Student: The target is a bacterial HEAT repeat protein: MRLGAMVAMEEIIEHDKGLARKCIEPLWERFPDLSQQAQGDVIYILGEAGTDNMIPRLEGILKDAINADTREAVNEAIETITKRM

The starting nanobody is: QVQLVESGGGLVQAGGTLKLSCAASGSTFGIFFMAWYRQAPGKQRELVASILELGLTKYADSVKGRFTISKDNAENTLYLRMNSLKPEDTAVYYCKAKSLYGGDTLDYWGQGTQVTVSS

A model of the two together, with the target as the first chain:
Amino acid sequence: MRLGAMVAMEEIIEHDKGLARKCIEPLWERFPDLSQQAQGDVIYILGEAGTDNMIPRLEGILKDAINADTREAVNEAIETITKRM
Amino acid sequence: QVQLVESGGGLVQAGGTLKLSCAASGSTFGIFFMAWYRQAPGKQRELVASILELGLTKYADSVKGRFTISKDNAENTLYLRMNSLKPEDTAVYYCKAKSLYGGDTLDYWGQGTQVTVSS
Repeated sequence: MRLGAMVAMEEIIEHDKGLARKCIEPLWERFPDLSQQAQGDVIYILGEAGTDNMIPRLEGILKDAINADTREAVNEAIETITKRM
Repeated sequence: QVQLVESGGGLVQAGGTLKLSCAASGSTFGIFFMAWYRQAPGKQRELVASILELGLTKYADSVKGRFTISKDNAENTLYLRMNSLKPEDTAVYYCKAKSLYGGDTLDYWGQGTQVTVSS
């Protein structure tokens, strides 16, 4: 399930980042309620498809009490976006 | 919105030090990104250093170890301390800020300050 969905999202990101951003919005709205694995997927998509307006969202995650894996994923996503700035 | 005013530029000999300042005023609440760019004659404007709201910094390879970006949130002022200056650092240095408003980002630029490094 997760691997197949992520393969599809990576194809969407490669060809239409705007669509990827629209697809992620419902999951972002429920981010605190998502599983750790789903949170990681959302963070990854924000990094790969996001524009600079996603940086405040990603920094917002860092302000909460989060585990080390999530913190690493957020830092990687921020770095990915900032390379494109 | 946001006004950015740079200062601290000037003429300095190679090996010297300068500290640039960029005072931000206006509606600064939404600023999430500040940076220094520079433009040498005949070249494109390039990123020198950037800093995010929580303090994550990034530097161009050409300035790593010599330049330090910082900000004072109480004063809404961005700084660039430039050590070990080289003639290649000669450029107009610009302050940039990005602000988030209503889901969109807005870019603001200062007018620039000249840095000239003599050999």

Where do they meet?

Tutor: On a mostly helical surface of the target, running from Asp52 to Lys63 and from Asn75 to the loop residue Met85. Numbering is sequential along each chain, without an antibody scheme. Every structure and binding outcome here is a computational prediction, not a measurement.

Student: The first step is p.Leu52Asn, in the binder's CDR2, where leucine rests against target Ile55. Is the variant predicted to bind more strongly?

Tutor: No, far more weakly, and no reliable complex emerges. A polar amide is probably a poor partner for isoleucine's hydrocarbon side chain. The starting design remains the current lead.

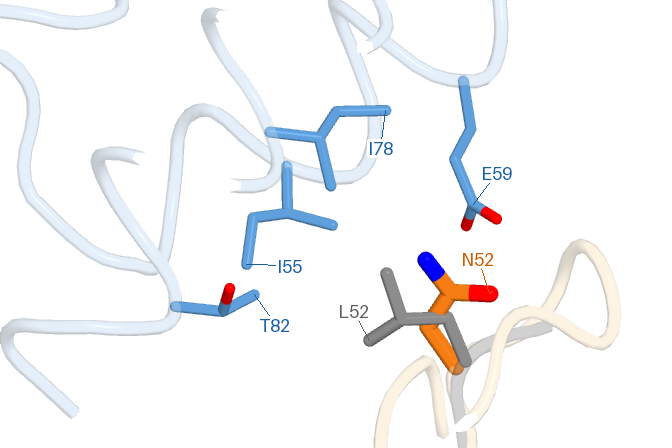
Close-up of p.Leu52Asn near target Ile55 and Glu59, with the old side chain gray, the new one orange and target residues blue. These views use one predicted model apiece and draw its polar contacts as dashes; the text follows the consensus of the predictions, so the two can differ.

Student: Next is p.Glu53Pro + p.Lys98Thr + p.Leu100Ile. Binder Glu53 pairs with target Lys63 but lies near the like-charged Glu59. In CDR3, Lys98 forms a salt bridge with target Asp52 and touches Met85, while Leu100 meets Asn53 and Pro56. What is the predicted verdict?

Tutor: Strongly detrimental, leaving no trustworthy pose. Two salt bridges lose their binder partners and proline may distort CDR2, but the causes cannot be separated.

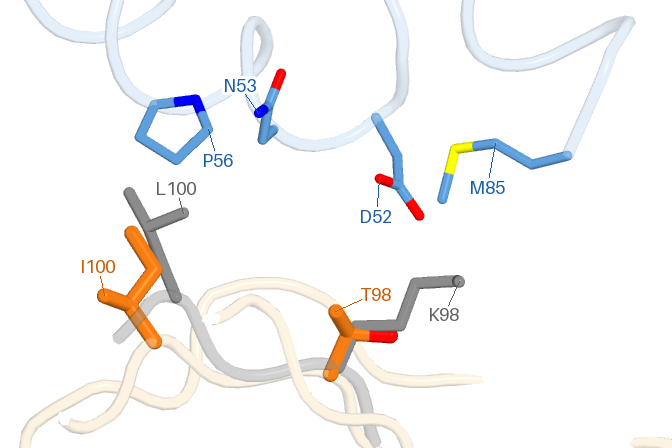
The p.Leu100Ile and p.Lys98Thr mutations with target Asp52, Asn53, Pro56 and Met85.

Student: Take p.Phe33Ser + p.Lys58Leu + p.Thr105Asn. Phe33, in CDR1, lies against target Met85, Lys58 grazes Thr82 and Lys83, and Thr105 hydrogen-bonds to Asp52 and touches Asn53. Harmful or helpful to the modelled complex?

Tutor: Very harmful, and the binder's placement becomes uncertain. Losing the ring beside methionine is one plausible cause among three.

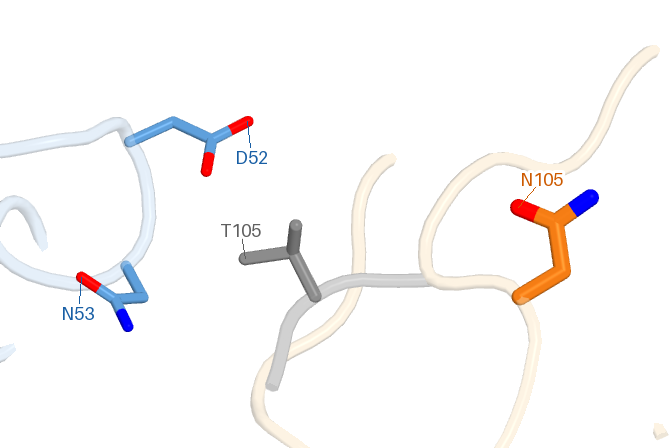
The p.Thr105Asn mutation beside target Asp52 and Asn53.

Student: Now p.Phe33Arg + p.Leu54Ser + p.Lys98Leu. Besides the Met85 and Asp52 contacts, this involves binder Leu54, which nestles against target Glu59, Leu62 and Lys63 and makes a backbone hydrogen bond to Glu59. Briefly, the expected effect on binding?

Tutor: It impairs it severely, with no convincing pose. Serine could keep a backbone bond but would hardly fill leucine's space. The aromatic ring and the charge facing Asp52 go too.

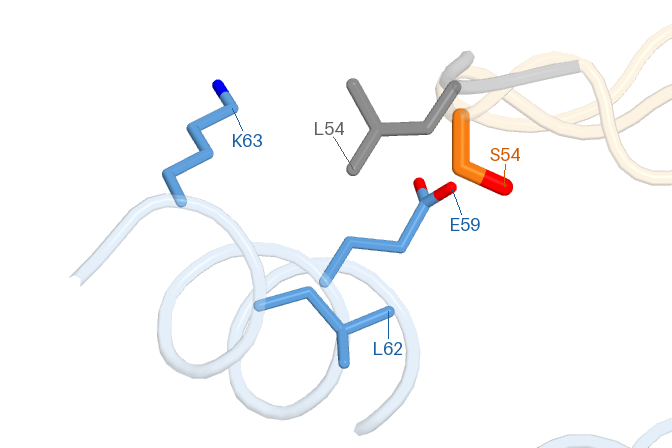
The p.Leu54Ser mutation among target Glu59, Leu62 and Lys63.

Student: In p.Leu54Lys + p.Lys98His + p.Thr105His, that same leucine changes, along with both binder residues bonded to target Asp52. Is predicted binding stronger or weaker?

Tutor: Much weaker, without a dependable structure. Histidine is mostly uncharged at neutral pH, so it may not replace lysine's salt bridge, and a new lysine could repel target Lys63.

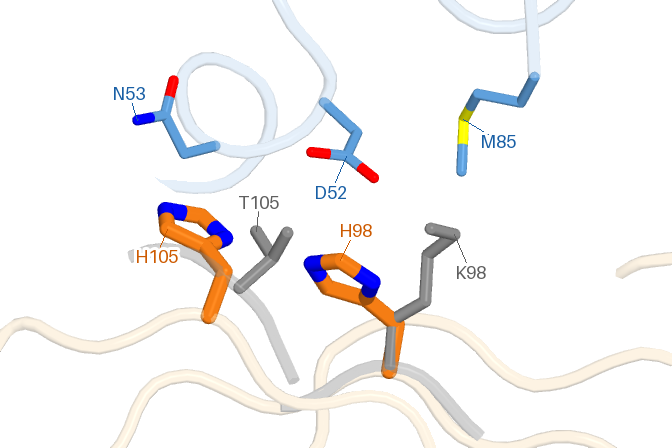
The p.Thr105His and p.Lys98His mutations near target Asp52, Asn53 and Met85.

Student: What about p.Leu100Ile alone, at the contact with target Asn53 and Pro56? Give the computed consequence.

Tutor: None. Isoleucine touches the same two residues, as suits a side chain of similar size and greasiness. That shifts suspicion in the second step toward p.Glu53Pro and p.Lys98Thr. The current lead is unchanged.

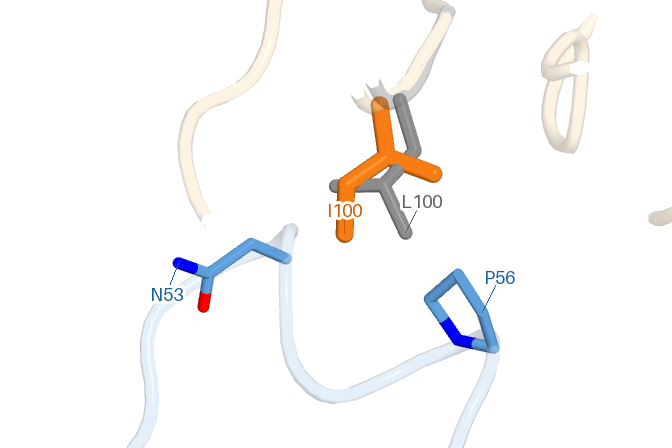
The p.Leu100Ile mutation against target Asn53 and Pro56.

Student: Then p.Leu52Val + p.Glu53Gln + p.Leu100Ile, altering the contacts with target Ile55, Lys63, Asn53 and Pro56. Is this a stronger binder in the prediction?

Tutor: No, it binds about as well, and is not kept. Val52 touches Ile55 and Glu59. Gln53 has no salt bridge but makes a backbone hydrogen bond to Glu59, and Ile100 retains only Asn53. Binder Leu56 settles against target Asn75 and Ile78, and Lys58 against Thr82. Set beside asparagine, valine suggests that position 52 needs to stay hydrophobic, and the Lys63 bridge looks dispensable here.

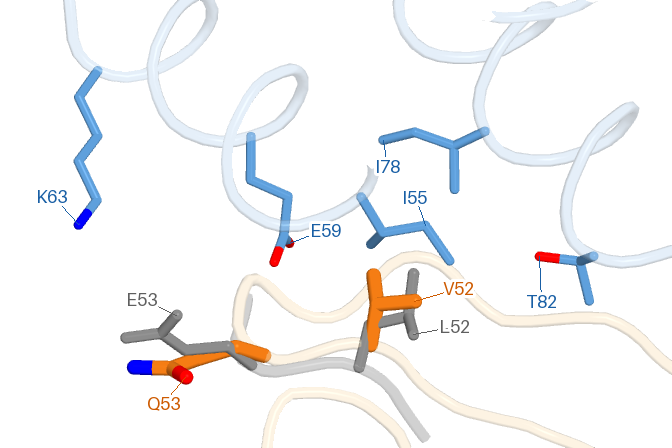
The p.Leu52Val and p.Glu53Gln mutations near target Ile55, Glu59 and Lys63.

Student: Consider p.Leu54Ala + p.Lys58Arg + p.Leu100Phe. The leucines cover target Leu62 and Pro56 and their neighbors, while the lysine only brushes Thr82 and Lys83. The modelled verdict?

Tutor: Heavily detrimental, with no credible pose. Alanine may leave a gap by Leu62, or phenylalanine may crowd Pro56.

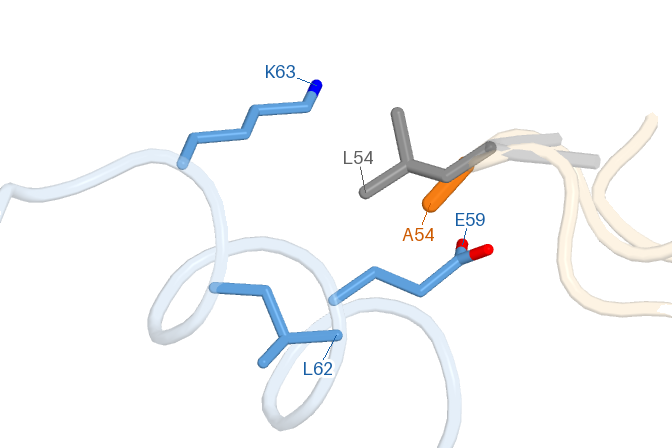
The p.Leu54Ala mutation with target Glu59, Leu62 and Lys63.

Student: Next, p.Phe33Tyr changes the ring lying on target Met85. Is it expected to harm or help?

Tutor: It helps, and becomes the current lead. Tyrosine still lies on Met85, and aromatic rings generally pair well with methionine's sulfur. The contacts do not reveal what the hydroxyl adds.

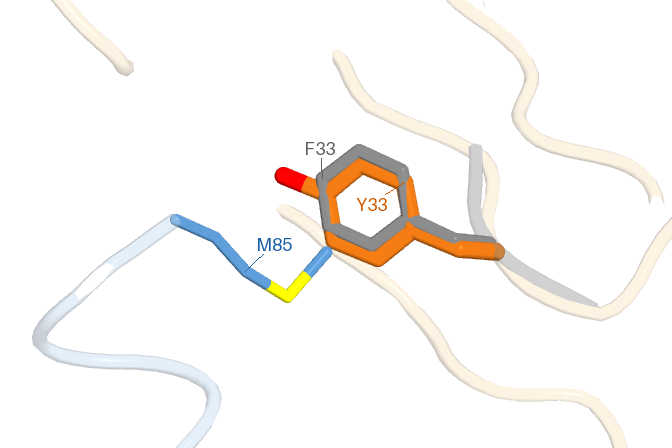
The p.Phe33Tyr mutation beside target Met85.

Student: From there, p.Tyr33Leu + p.Lys58Asp + p.Thr105Asn revisits the Met85 contact, the light touch on Thr82 and Lys83, and the hydrogen bond to Asp52. In brief, what happens to predicted binding?

Tutor: It is badly impaired, and no pose is well supported. Every nonaromatic replacement at binder position 33 so far accompanies a steep decline, though always with other mutations. Asn105 also appeared in one of those earlier variants.

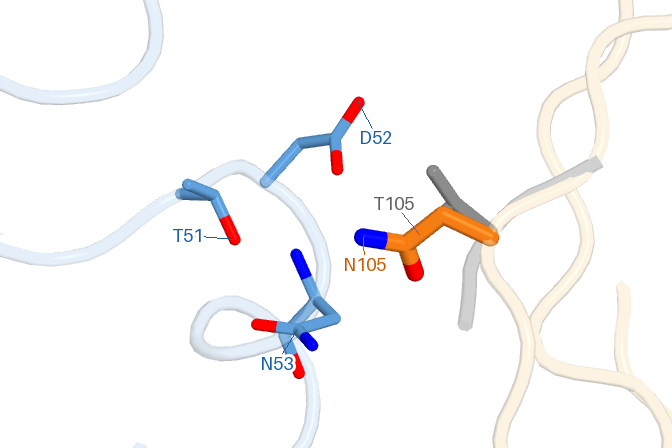
The p.Thr105Asn mutation near target Thr51, Asp52 and Asn53.

Student: Now p.Phe32Arg + p.Glu53Asp + p.Leu100Tyr. Binder Phe32 spans target Asp52, Ile55 and Pro56, Glu53 now makes a backbone hydrogen bond to Glu59, and Leu100 meets Asn53 and Pro56. Stronger or weaker, as modelled?

Tutor: Far weaker, with the arrangement unresolved. Arginine might pair with Asp52, but probably covers Ile55 and Pro56 poorly. A large ring at position 100 is again a suspect.

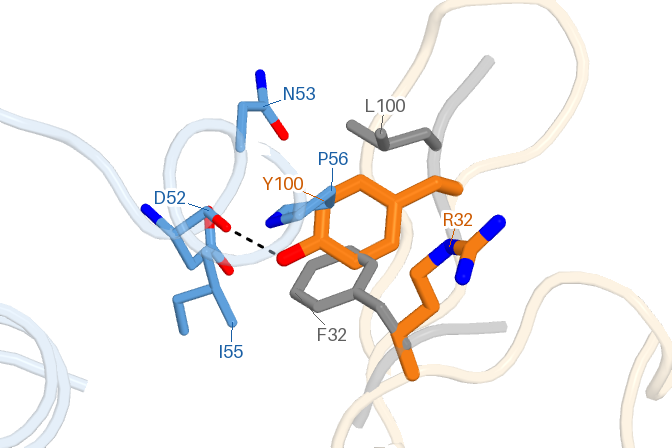
The p.Phe32Arg and p.Leu100Tyr mutations around target Asp52, Asn53, Ile55 and Pro56.

Student: In p.Leu56Arg + p.Tyr101Arg + p.Thr105Ser, Leu56 only skims target Ile78, Tyr101 has no lasting contact, and Thr105 bonds to Asp52. A verdict on the predicted consequence?

Tutor: Improvement, and all three carry into the current lead. Arg56 lies against target Asn75 and Ile78, hydrogen-bonds to Asn75 and forms a salt bridge with Glu79. Arg101 finds no steady partner, and Ser105 only brushes Asp52 and Asn53. Arginine's long reach and positive tip at position 56 offer the likeliest explanation, although that mutation is not isolated.

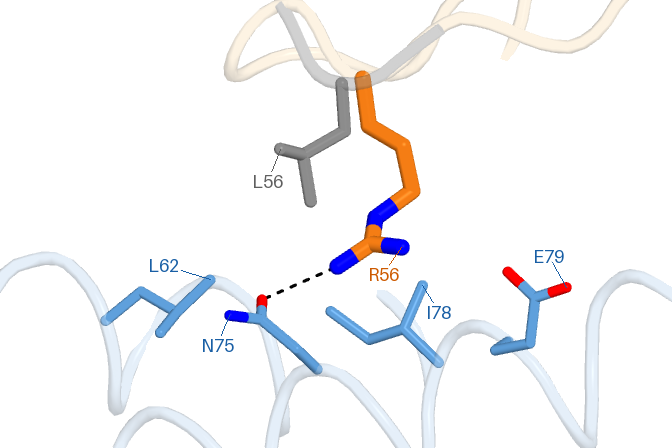
The p.Leu56Arg mutation with target Leu62, Asn75, Ile78 and Glu79.

Student: Then p.Leu54Asn + p.Lys98His + p.Leu100Ile, at the contacts around target Leu62, Asp52 and Pro56. Is stronger binding expected?

Tutor: No, much weaker, with no reliable placement. Ile100 was tolerated alone, which points toward the lost leucine packing at 54, the lost charge at 98, or both.

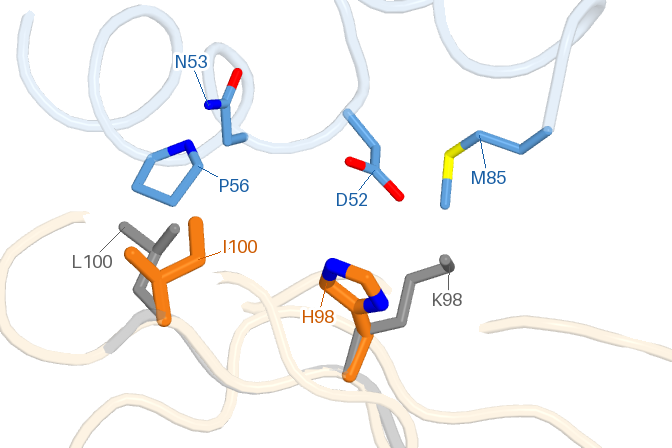
The p.Leu100Ile and p.Lys98His mutations by target Asp52, Asn53, Pro56 and Met85.

Student: The CDR3 residue changed in p.Gly102Asn has no steady target contact. The computed verdict?

Tutor: Neutral. Asparagine finds no partner either, and the loop apparently accommodates it. The current lead keeps glycine.

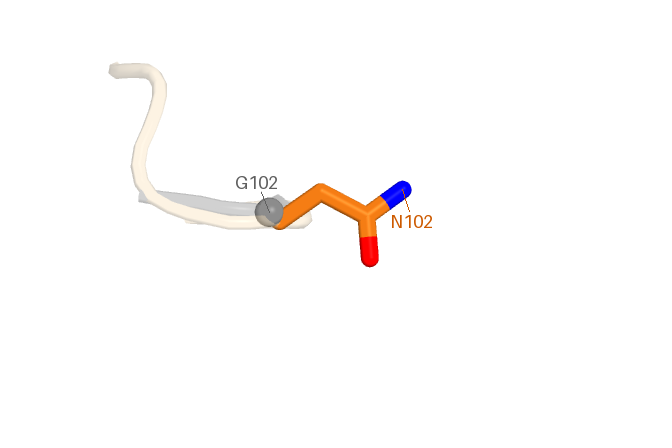
Close-up of p.Gly102Asn, with no target residue near enough to draw.

Student: Its neighbor changes in p.Gly103Lys, where glycine's backbone hydrogen-bonds to target Asn53. Harmful or helpful in the model?

Tutor: Neither; roughly neutral, so glycine stays. Lysine keeps the bond, presumably because it needs only the main chain.

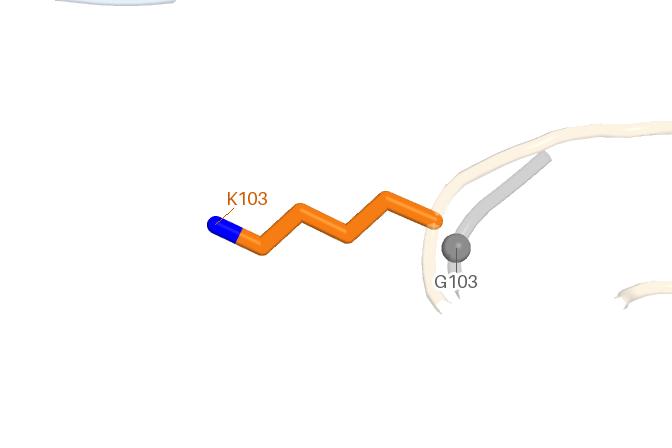
Close-up of p.Gly103Lys, with no target residue within drawing range.

Student: Now p.Phe29Ser + p.Gly30Ser + p.Leu106Val, two mutations in CDR1 and one in CDR3, at residues with no persistent target contact. Briefly, the predicted effect?

Tutor: It improves binding, giving a new current lead. None of the new residues touches the target steadily, though binder Ser105 now rests against Asn53. The loops may sit differently, but the contacts do little to explain the gain.

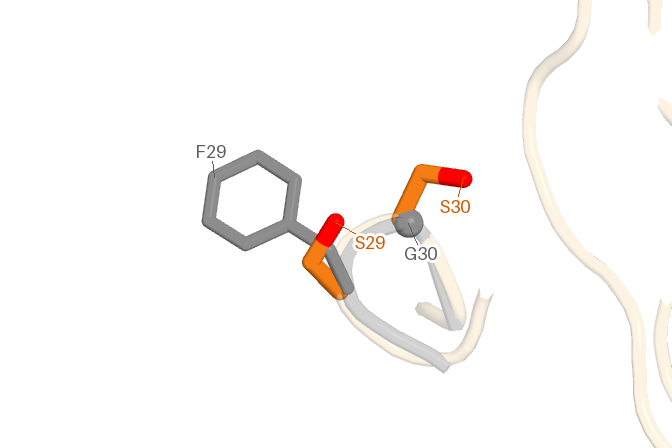
Close-up of p.Phe29Ser and p.Gly30Ser, with no target residue near enough to show.

Student: Which design is best overall?

Tutor: That one, carrying p.Phe29Ser + p.Gly30Ser + p.Phe33Tyr + p.Leu56Arg + p.Tyr101Arg + p.Thr105Ser + p.Leu106Val. It is predicted to bind far better than the start, with moderate confidence in its interface.

Its sequence is: QVQLVESGGGLVQAGGTLKLSCAASGSTSSIFYMAWYRQAPGKQRELVASILELGRTKYADSVKGRFTISKDNAENTLYLRMNSLKPEDTAVYYCKAKSLRGGDSVDYWGQGTQVTVSS

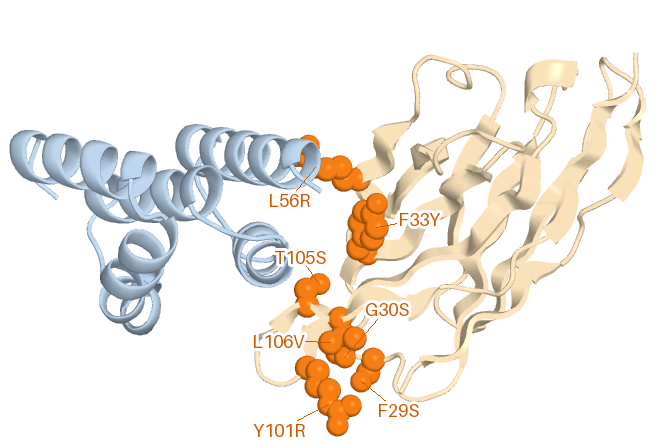
The whole final complex, with the target pale blue, the binder pale orange and side chains that differ from the start as orange spheres.

Student: So what does this target want from a binder?

Tutor: The predictions favor hydrophobic cover along target Ile55, Pro56 and Leu62, supplied by binder Phe32, leucine or valine at 52, Leu54, and leucine or isoleucine at 100. They favor an aromatic ring at 33 against Met85, with tyrosine ahead of phenylalanine.

Around that core, the best design offers positive charges to the target's acids: Lys98 to Asp52 and Arg56 to Glu79. A small hydroxyl side chain at 105 hydrogen-bonds to Asp52, while the backbones of 53 and 54 bond to Glu59, and that of 103 to Asn53.

The predictions argue most directly against asparagine at 52. They also discourage replacing Phe32, Leu54 or Lys98, removing the ring at 33, adding one at 100, or putting asparagine or histidine at 105, though those warnings all come from combined mutations.